The starting design was a nanobody that sat against an ArnR1-like winged helix-turn-helix domain-containing protein from Nitrosotenuis, touching it with all three of its binding loops (CDRs). Every structure and outcome described here was computed, and none was tested by experiment.

Target sequence, possibly one domain of the protein: MKIENKRQKSRTAARRIDTEVVKRIITILHDDGNEKKTKISLKAHLSYDKCLSYLEWLELMGLIRKENDDQDSELINLTEKGNELYLKYSEDRNSITIEDS

Starting nanobody: EVQLVESGGGLVQAGGSLGLSCSASGLILEDSLTGWYRQAPGKQREFVARIFFFGLTDYADTVKGRFTISRDNAKNTVYLQMNSLKPEDTAVYYCSSLFSRDAHYWGQGTLVTVSS

The predicted pose of the binder on its target:
Amino acid sequence: MKIENKRQKSRTAARRIDTEVVKRIITILHDDGNEKKTKISLKAHLSYDKCLSYLEWLELMGLIRKENDDQDSELINLTEKGNELYLKYSEDRNSITIEDS
Amino acid sequence: EVQLVESGGGLVQAGGSLGLSCSASGLILEDSLTGWYRQAPGKQREFVARIFFFGLTDYADTVKGRFTISRDNAKNTVYLQMNSLKPEDTAVYYCSSLFSRDAHYWGQGTLVTVSS
Repeated sequence: MKIENKRQKSRTAARRIDTEVVKRIITILHDDGNEKKTKISLKAHLSYDKCLSYLEWLELMGLIRKENDDQDSELINLTEKGNELYLKYSEDRNSITIEDS
Repeated sequence: EVQLVESGGGLVQAGGSLGLSCSASGLILEDSLTGWYRQAPGKQREFVARIFFFGLTDYADTVKGRFTISRDNAKNTVYLQMNSLKPEDTAVYYCSSLFSRDAHYWGQGTLVTVSS
């Protein structure tokens, strides 16, 4: 086996989930309530395909759910756990680290 | 190749403590939903604890206040600290990590025996 320490290198390893993208999507859904996927894509400044990939992952993680409105379209809402994530992000923002913006 | 390797199991007296770890290779645990399940002889596997990628946690009611799940992202390792152990906690403990619909992984398990 290779001698290199993979765990120490993982700090710089590429992550497939961009937490800033997650933060933007969660914030949009909290602030706006339920939303259509196209509007989430526009507000989050994501290509539609990338937005769908994040929404699929968020649904798998139990952070969002899909709901049908009356007739028209699939709406995306936060779950209870999704709201907990939003509150955690808000708490971190309010903990006053100057570098966050 | 993805591997999850549990360690830390063993024999402990009731009221004691034991720490389990789950080290991952081929998978970044920070990006997944990782947790612990346990299976006692003759029983179904049951949920124990899980940690989300953003650090929030869930616990089974039977272990709340006694067990703590945590993650060390630099070591790519998830831990289960088990305190105030009871004989009913005796089981094989499995690490599980859910990354995507097609990527759900399990370790081989580590035996925890709590003697009275």

Residues are numbered sequentially along each chain, and belong to the binder unless marked as the target's. In CDR2, Phe53, Phe54 and Leu56 covered a largely helical surface that included target Val22, Trp57, Leu85 and Lys88. Phe52 leaned on target Lys81, which also formed a salt bridge with Asp58. In CDR1, Asp31 paired with target Arg16, and Leu33 met target Met61. In CDR3, Leu98 lay against target Leu60 and Met61, Phe99 touched target Arg16, and Arg101 paired with target Glu56.

The first trial changed glutamate 30 to tyrosine, in CDR1, and left predicted binding about the same. The glutamate had no stable partner, and the tyrosine only grazed target Thr19. The pose shifted and Asp31 lost its salt bridge to target Arg16, at no evident net cost. The starting design remained the parent sequence, the base for the next edit.

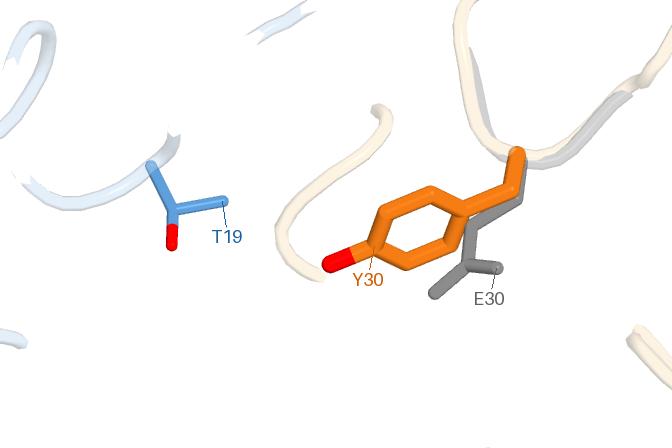
Glutamate 30 to tyrosine near target Thr19, with the old binder overlaid on the new pose, the old side chain gray, the new one orange and the target blue. The close-ups each come from a single predicted structure, whose polar contacts are dashed; the text counts only contacts that most of the models share.

Changing glycine 55 to serine, in CDR2, gave a better predicted binder and a new parent sequence. The glycine had made no lasting contact, and the serine merely brushed target Lys88. Elsewhere, however, Leu56 reached target Leu85, and backbone hydrogen bonds linked Asp31 to target Trp57 and Thr57 to target Lys81. Glycine is unusually flexible, so replacing it may have steadied the loop.

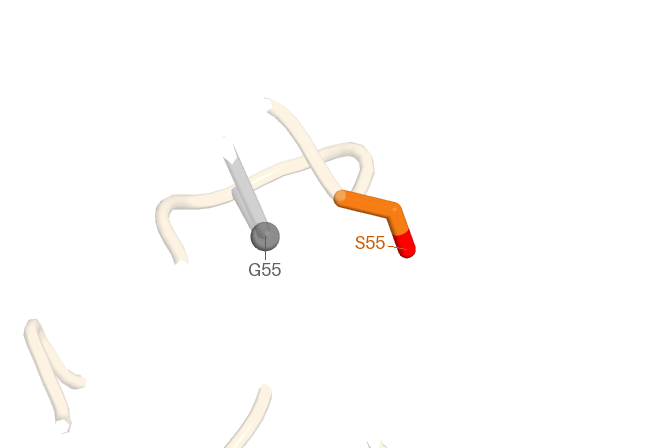
Glycine 55 to serine, with no target residue near enough to draw.

Leucine 27 to tryptophan, in CDR1, made no real difference to the prediction and was dropped. Unlike the leucine, the tryptophan reached target Thr12, while Phe99 gained contact with target Ile17 and Trp57. Added contact alone did not ensure an improvement.

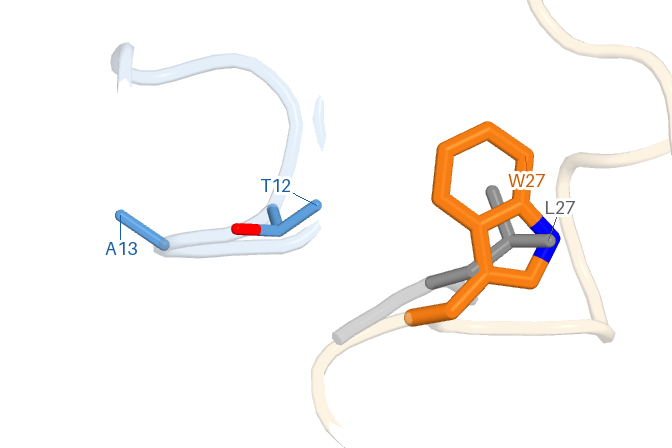
Leucine 27 to tryptophan beside target Thr12 and Ala13.

With leucine 98 changed to phenylalanine, in CDR3, the design was a better predicted binder, and the edit was kept. In the parent sequence the leucine touched only target Leu60, whereas the ring spanned target Leu60 and Met61. Phe99 also settled against target Trp57. The broader side chain probably covered this nonpolar patch more fully.

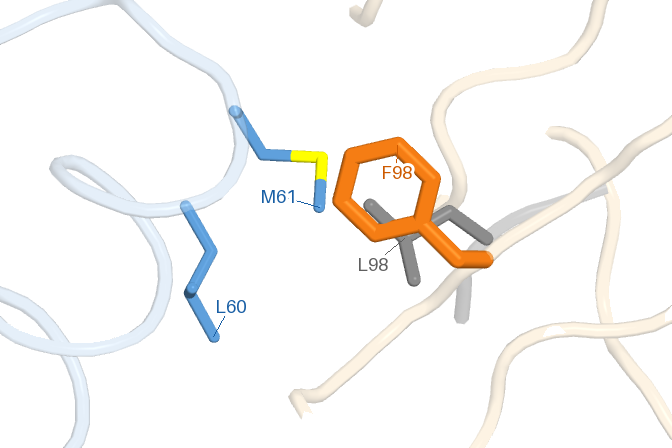
Leucine 98 to phenylalanine beside target Leu60 and Met61.

Phenylalanine 53 to isoleucine, in CDR2, also produced a better predicted binder and joined the parent sequence. The ring had touched target Ile17, Thr19, Val22 and Trp57, and the isoleucine met target Thr19, Trp57 and Leu85. Next door, Phe54 exchanged target Lys88 for Val22. A more compact hydrophobic residue may have let the two neighbours fit this surface together more comfortably.

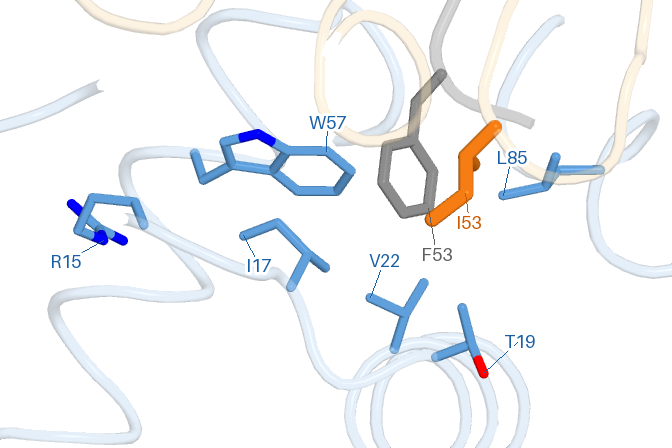
Phenylalanine 53 to isoleucine among target Arg15, Ile17, Thr19, Val22, Trp57 and Leu85.

The next trial combined isoleucine 53 to valine with serine 55 to alanine, yielding a far poorer predicted binder that was discarded. Valine kept target Trp57 but traded target Thr19 and Leu85 for Met61, while alanine, like serine, only skimmed target Lys88. The pose moved, and Leu56 lost target Glu84. Valine may have been too short for the site, although the effects of the two edits could not be separated.

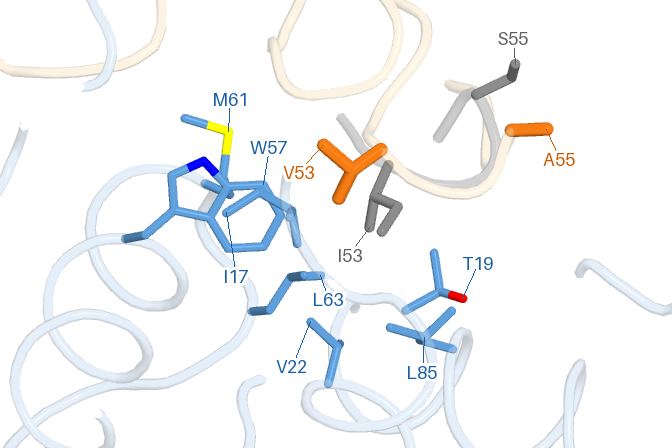
Isoleucine 53 to valine and serine 55 to alanine, with target residues including Thr19, Trp57, Met61 and Leu85.

Aspartate 102 to glutamate, in CDR3, left the design level with the parent sequence and was not adopted. The aspartate had touched target Arg7, and the longer glutamate found no consistent partner, suggesting that this contact mattered little.

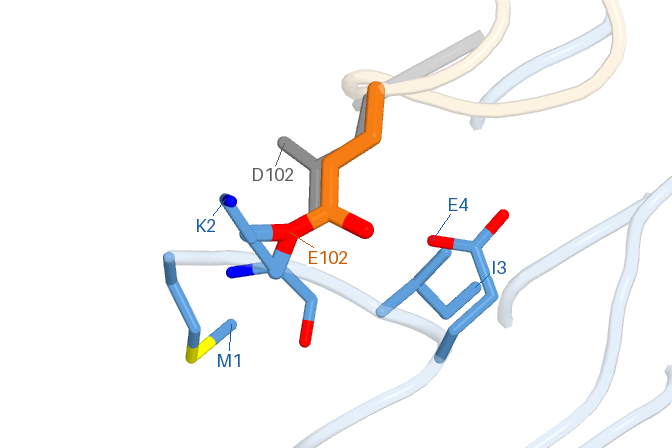
Aspartate 102 to glutamate with target Met1, Lys2, Ile3 and Glu4, the old binder overlaid on the new pose.

Changing leucine 56 to arginine, in CDR2, made a far poorer predicted binder, so leucine stayed. It had rested against target Lys81, Glu84 and Leu85, whereas the variant could not be placed reliably on the target. Lysine and glutamate have nonpolar stems that can accommodate a leucine. Arginine plausibly disturbed that packing and brought positive charge close to the target's lysines.

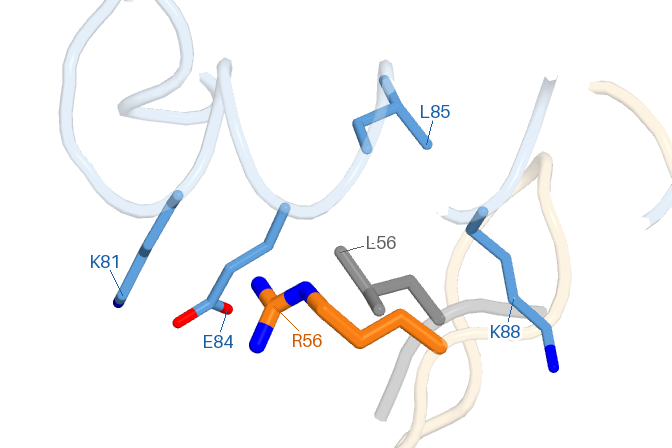
Leucine 56 to arginine with target Lys81, Glu84, Leu85 and Lys88.

Isoleucine 53 to glutamate likewise gave a much poorer predicted binder and was rejected. The isoleucine had nestled against target Thr19, Trp57 and Leu85, but with glutamate no trustworthy arrangement emerged. The likely reason was the cost of burying a charge in mostly nonpolar surroundings.

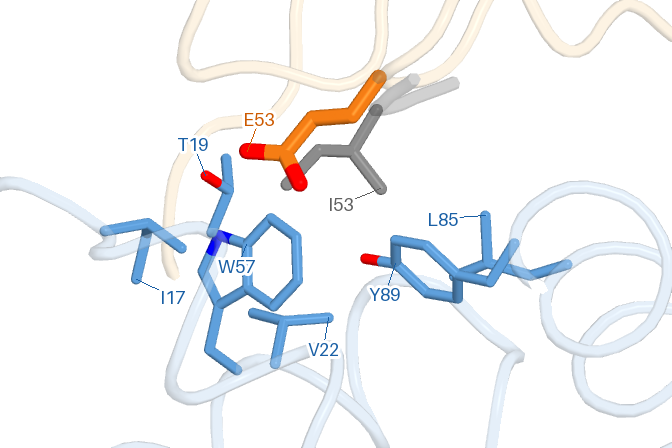
Isoleucine 53 to glutamate among target Ile17, Thr19, Val22, Trp57, Leu85 and Tyr89.

Leucine 27 to arginine together with leucine 56 to threonine resulted in a far poorer predicted binder, and neither edit was retained. The modelled complex was too uncertain for its contacts to be read. Leu27 had no regular partner, while Leu56 had covered target Lys81, Glu84 and Leu85. The small, polar threonine was therefore the likelier cause, though it was not tested alone.

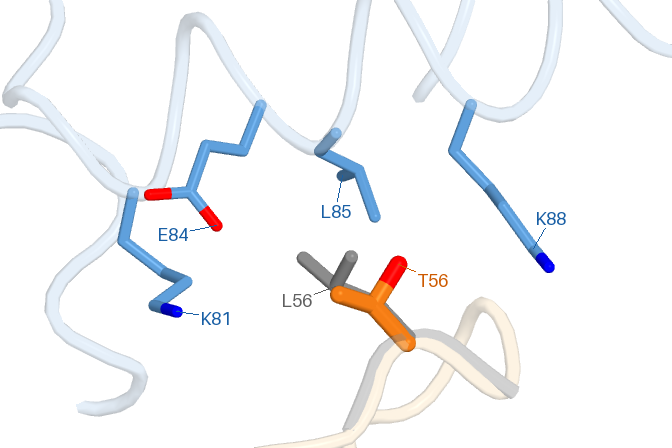
Leucine 56 to threonine near target Lys81, Glu84, Leu85 and Lys88, the variant overlaid on the earlier design's pose.

After phenylalanine 54 was changed to tyrosine, in CDR2, the design was a poorer predicted binder, and the parent sequence stood. Phenylalanine had contacted target Thr19, Val22, Lys23, Leu85 and Tyr89. Tyrosine gave up the first three, reached target Lys88 and hydrogen-bonded to target Asp92. In the shifted pose, Ile53 also lost target Thr19. The new hydrogen bond apparently did not repay the lost packing.

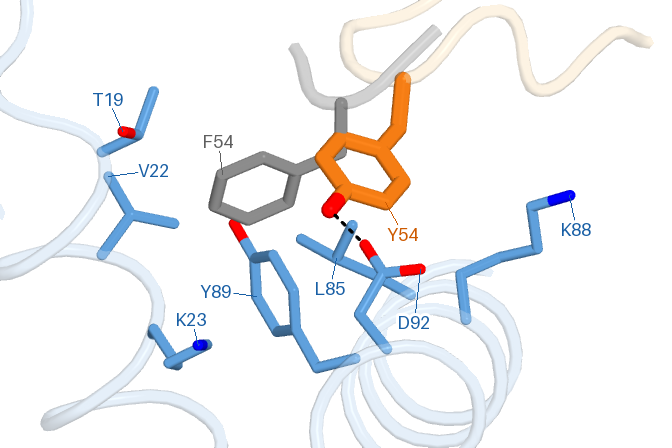
Phenylalanine 54 to tyrosine among target Thr19, Val22, Lys23, Leu85, Lys88, Tyr89 and Asp92.

Serine 55 to leucine left predicted binding essentially unchanged, and serine was retained. Both made only glancing contact with target Lys88, which fitted the idea that the earlier gain here came from replacing glycine.

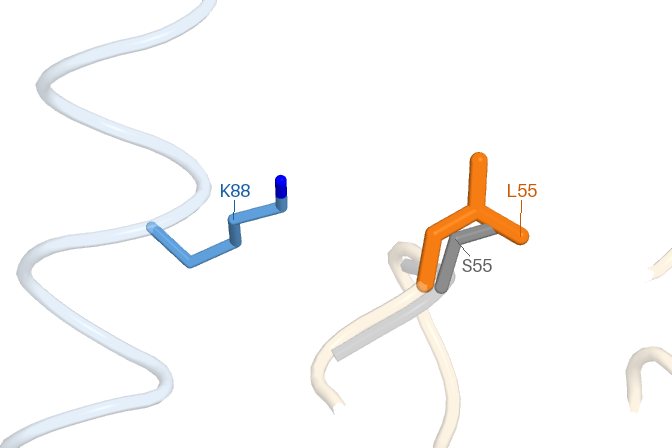
Serine 55 to leucine near target Lys88.

Pairing isoleucine 28 to tyrosine, in CDR1, with phenylalanine 54 to leucine gave a better predicted binder, and both edits were carried forward. Ile28 had only brushed target Arg15 and Arg16, but the tyrosine lay against the latter, and aromatic rings often suit arginine's flat charged group. Leu54 kept target Thr19, Lys23, Leu85 and Tyr89 while releasing Val22. Glu30 gained a salt bridge to target Arg16 and Ile53 reached target Ile17, although the backbone hydrogen bond between Asp31 and target Trp57 disappeared. Either edit, or both, could have brought the gain.

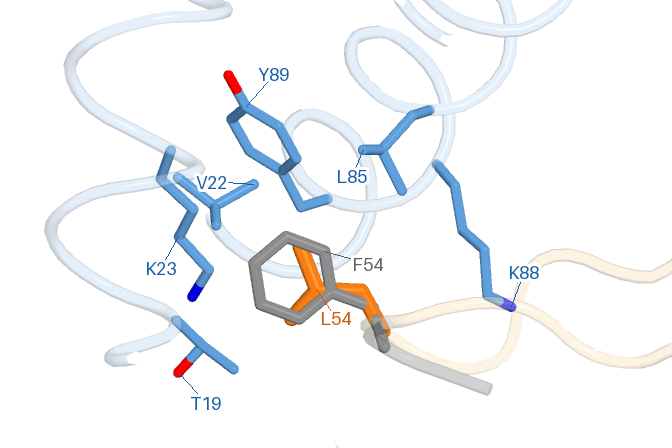
Phenylalanine 54 to leucine among target Thr19, Val22, Lys23, Leu85, Lys88 and Tyr89.

Aspartate 31 to asparagine, in CDR1, combined with serine 55 to glycine, made a poorer predicted binder and was set aside. The aspartate had formed a salt bridge with target Arg16 and a hydrogen bond to the backbone of target Ile17. Neutral asparagine kept only its packing against that isoleucine, and Glu30 lost its salt bridge too. Glycine still grazed target Lys88, but it undid an earlier favorable edit, so both lost charge and a looser loop may have contributed.

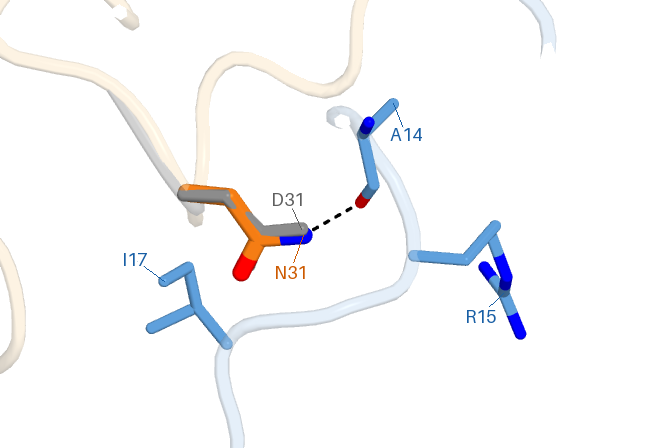
Aspartate 31 to asparagine near target Ala14, Arg15 and Ile17, the old binder overlaid on the new pose.

Phenylalanine 52 to tyrosine, in CDR2, with phenylalanine 99 to tryptophan, in CDR3, gave a comparable predicted binder, and neither was kept. Tyr52 preserved the contact with target Lys81. Trp99 held on to target Trp57 while exchanging target Arg15 and Ile17 for Ala14. At least in combination, these sites seemed to tolerate other aromatic rings.

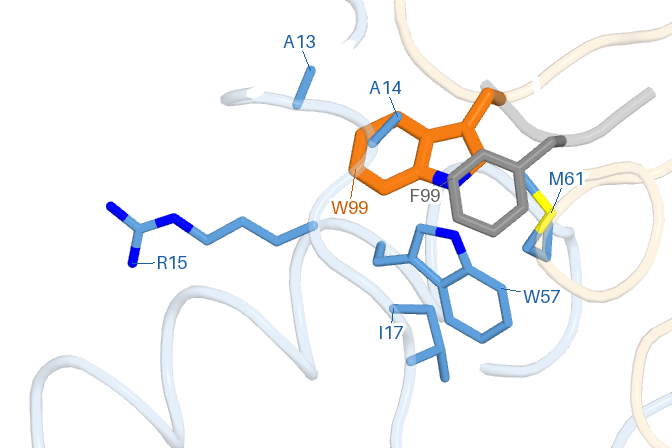
Phenylalanine 99 to tryptophan with target Ala13, Ala14, Arg15, Ile17, Trp57 and Met61.

Changing leucine 54 to tryptophan led to a far poorer predicted binder, so leucine remained. Tryptophan kept target Lys23, Leu85 and Tyr89 and added target Lys88, but lost target Thr19. Ile53 came away from target Ile17 and Thr19, and a salt bridge gained between Arg101 and target Glu56 did not compensate. Like tyrosine, the bulky ring probably pushed the loop off the surface around target Thr19.

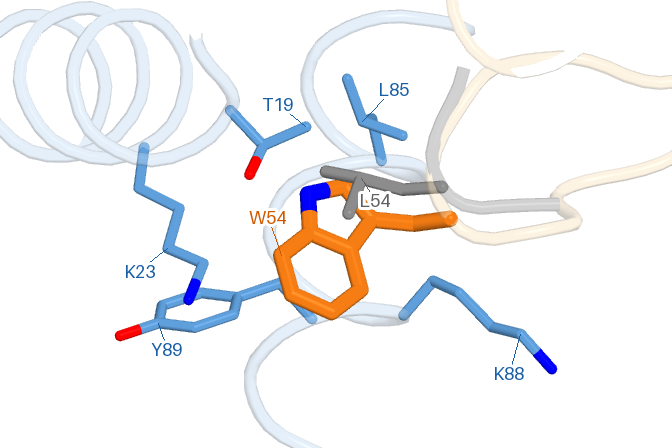
Leucine 54 to tryptophan among target Thr19, Lys23, Leu85, Lys88 and Tyr89.

The best design carried isoleucine 28 to tyrosine, phenylalanine 53 to isoleucine, phenylalanine 54 to leucine, glycine 55 to serine and leucine 98 to phenylalanine. It was a far better predicted binder than the starting design, with a confidently modelled interface.

Final nanobody: EVQLVESGGGLVQAGGSLGLSCSASGLYLEDSLTGWYRQAPGKQREFVARIFILSLTDYADTVKGRFTISRDNAKNTVYLQMNSLKPEDTAVYYCSSFFSRDAHYWGQGTLVTVSS

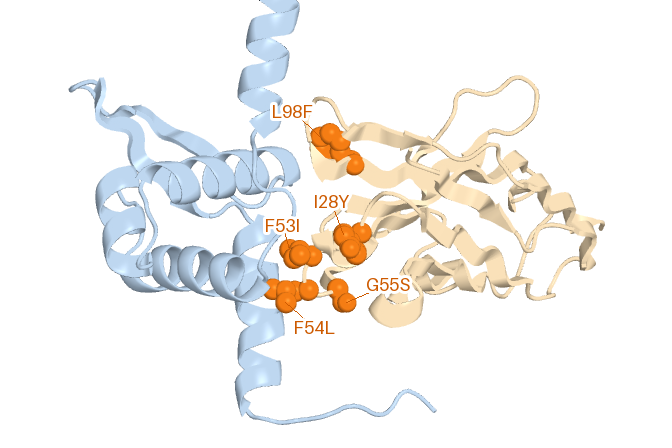
The whole final complex, with the target pale blue, the binder pale orange and side chains that differ from the start as orange spheres.

For this target, the predictions favored a hydrophobic CDR2 of moderate bulk: Ile53 against target Ile17, Thr19 and Trp57, Leu54 reaching from target Thr19 and Lys23 to Leu85 and Tyr89, and Leu56 along target Lys81, Glu84, Leu85 and Lys88. An aromatic ring at 52 and Asp58, which was never varied, engaged target Lys81. Position 55 did about equally well with serine or leucine. In CDR3, the models favored Phe98 over target Leu60 and Met61, and accepted either ring tried at 99 beside target Trp57. In CDR1, they favored surrounding target Arg16 with Tyr28 and the acidic Glu30 and Asp31, although their separate contributions were unresolved.

The predictions argued against glutamate at 53, arginine at 56, tyrosine or tryptophan at 54, and glycine at 55. Paired edits also cast doubt on valine at 53, threonine at 56 and removing the charge at 31.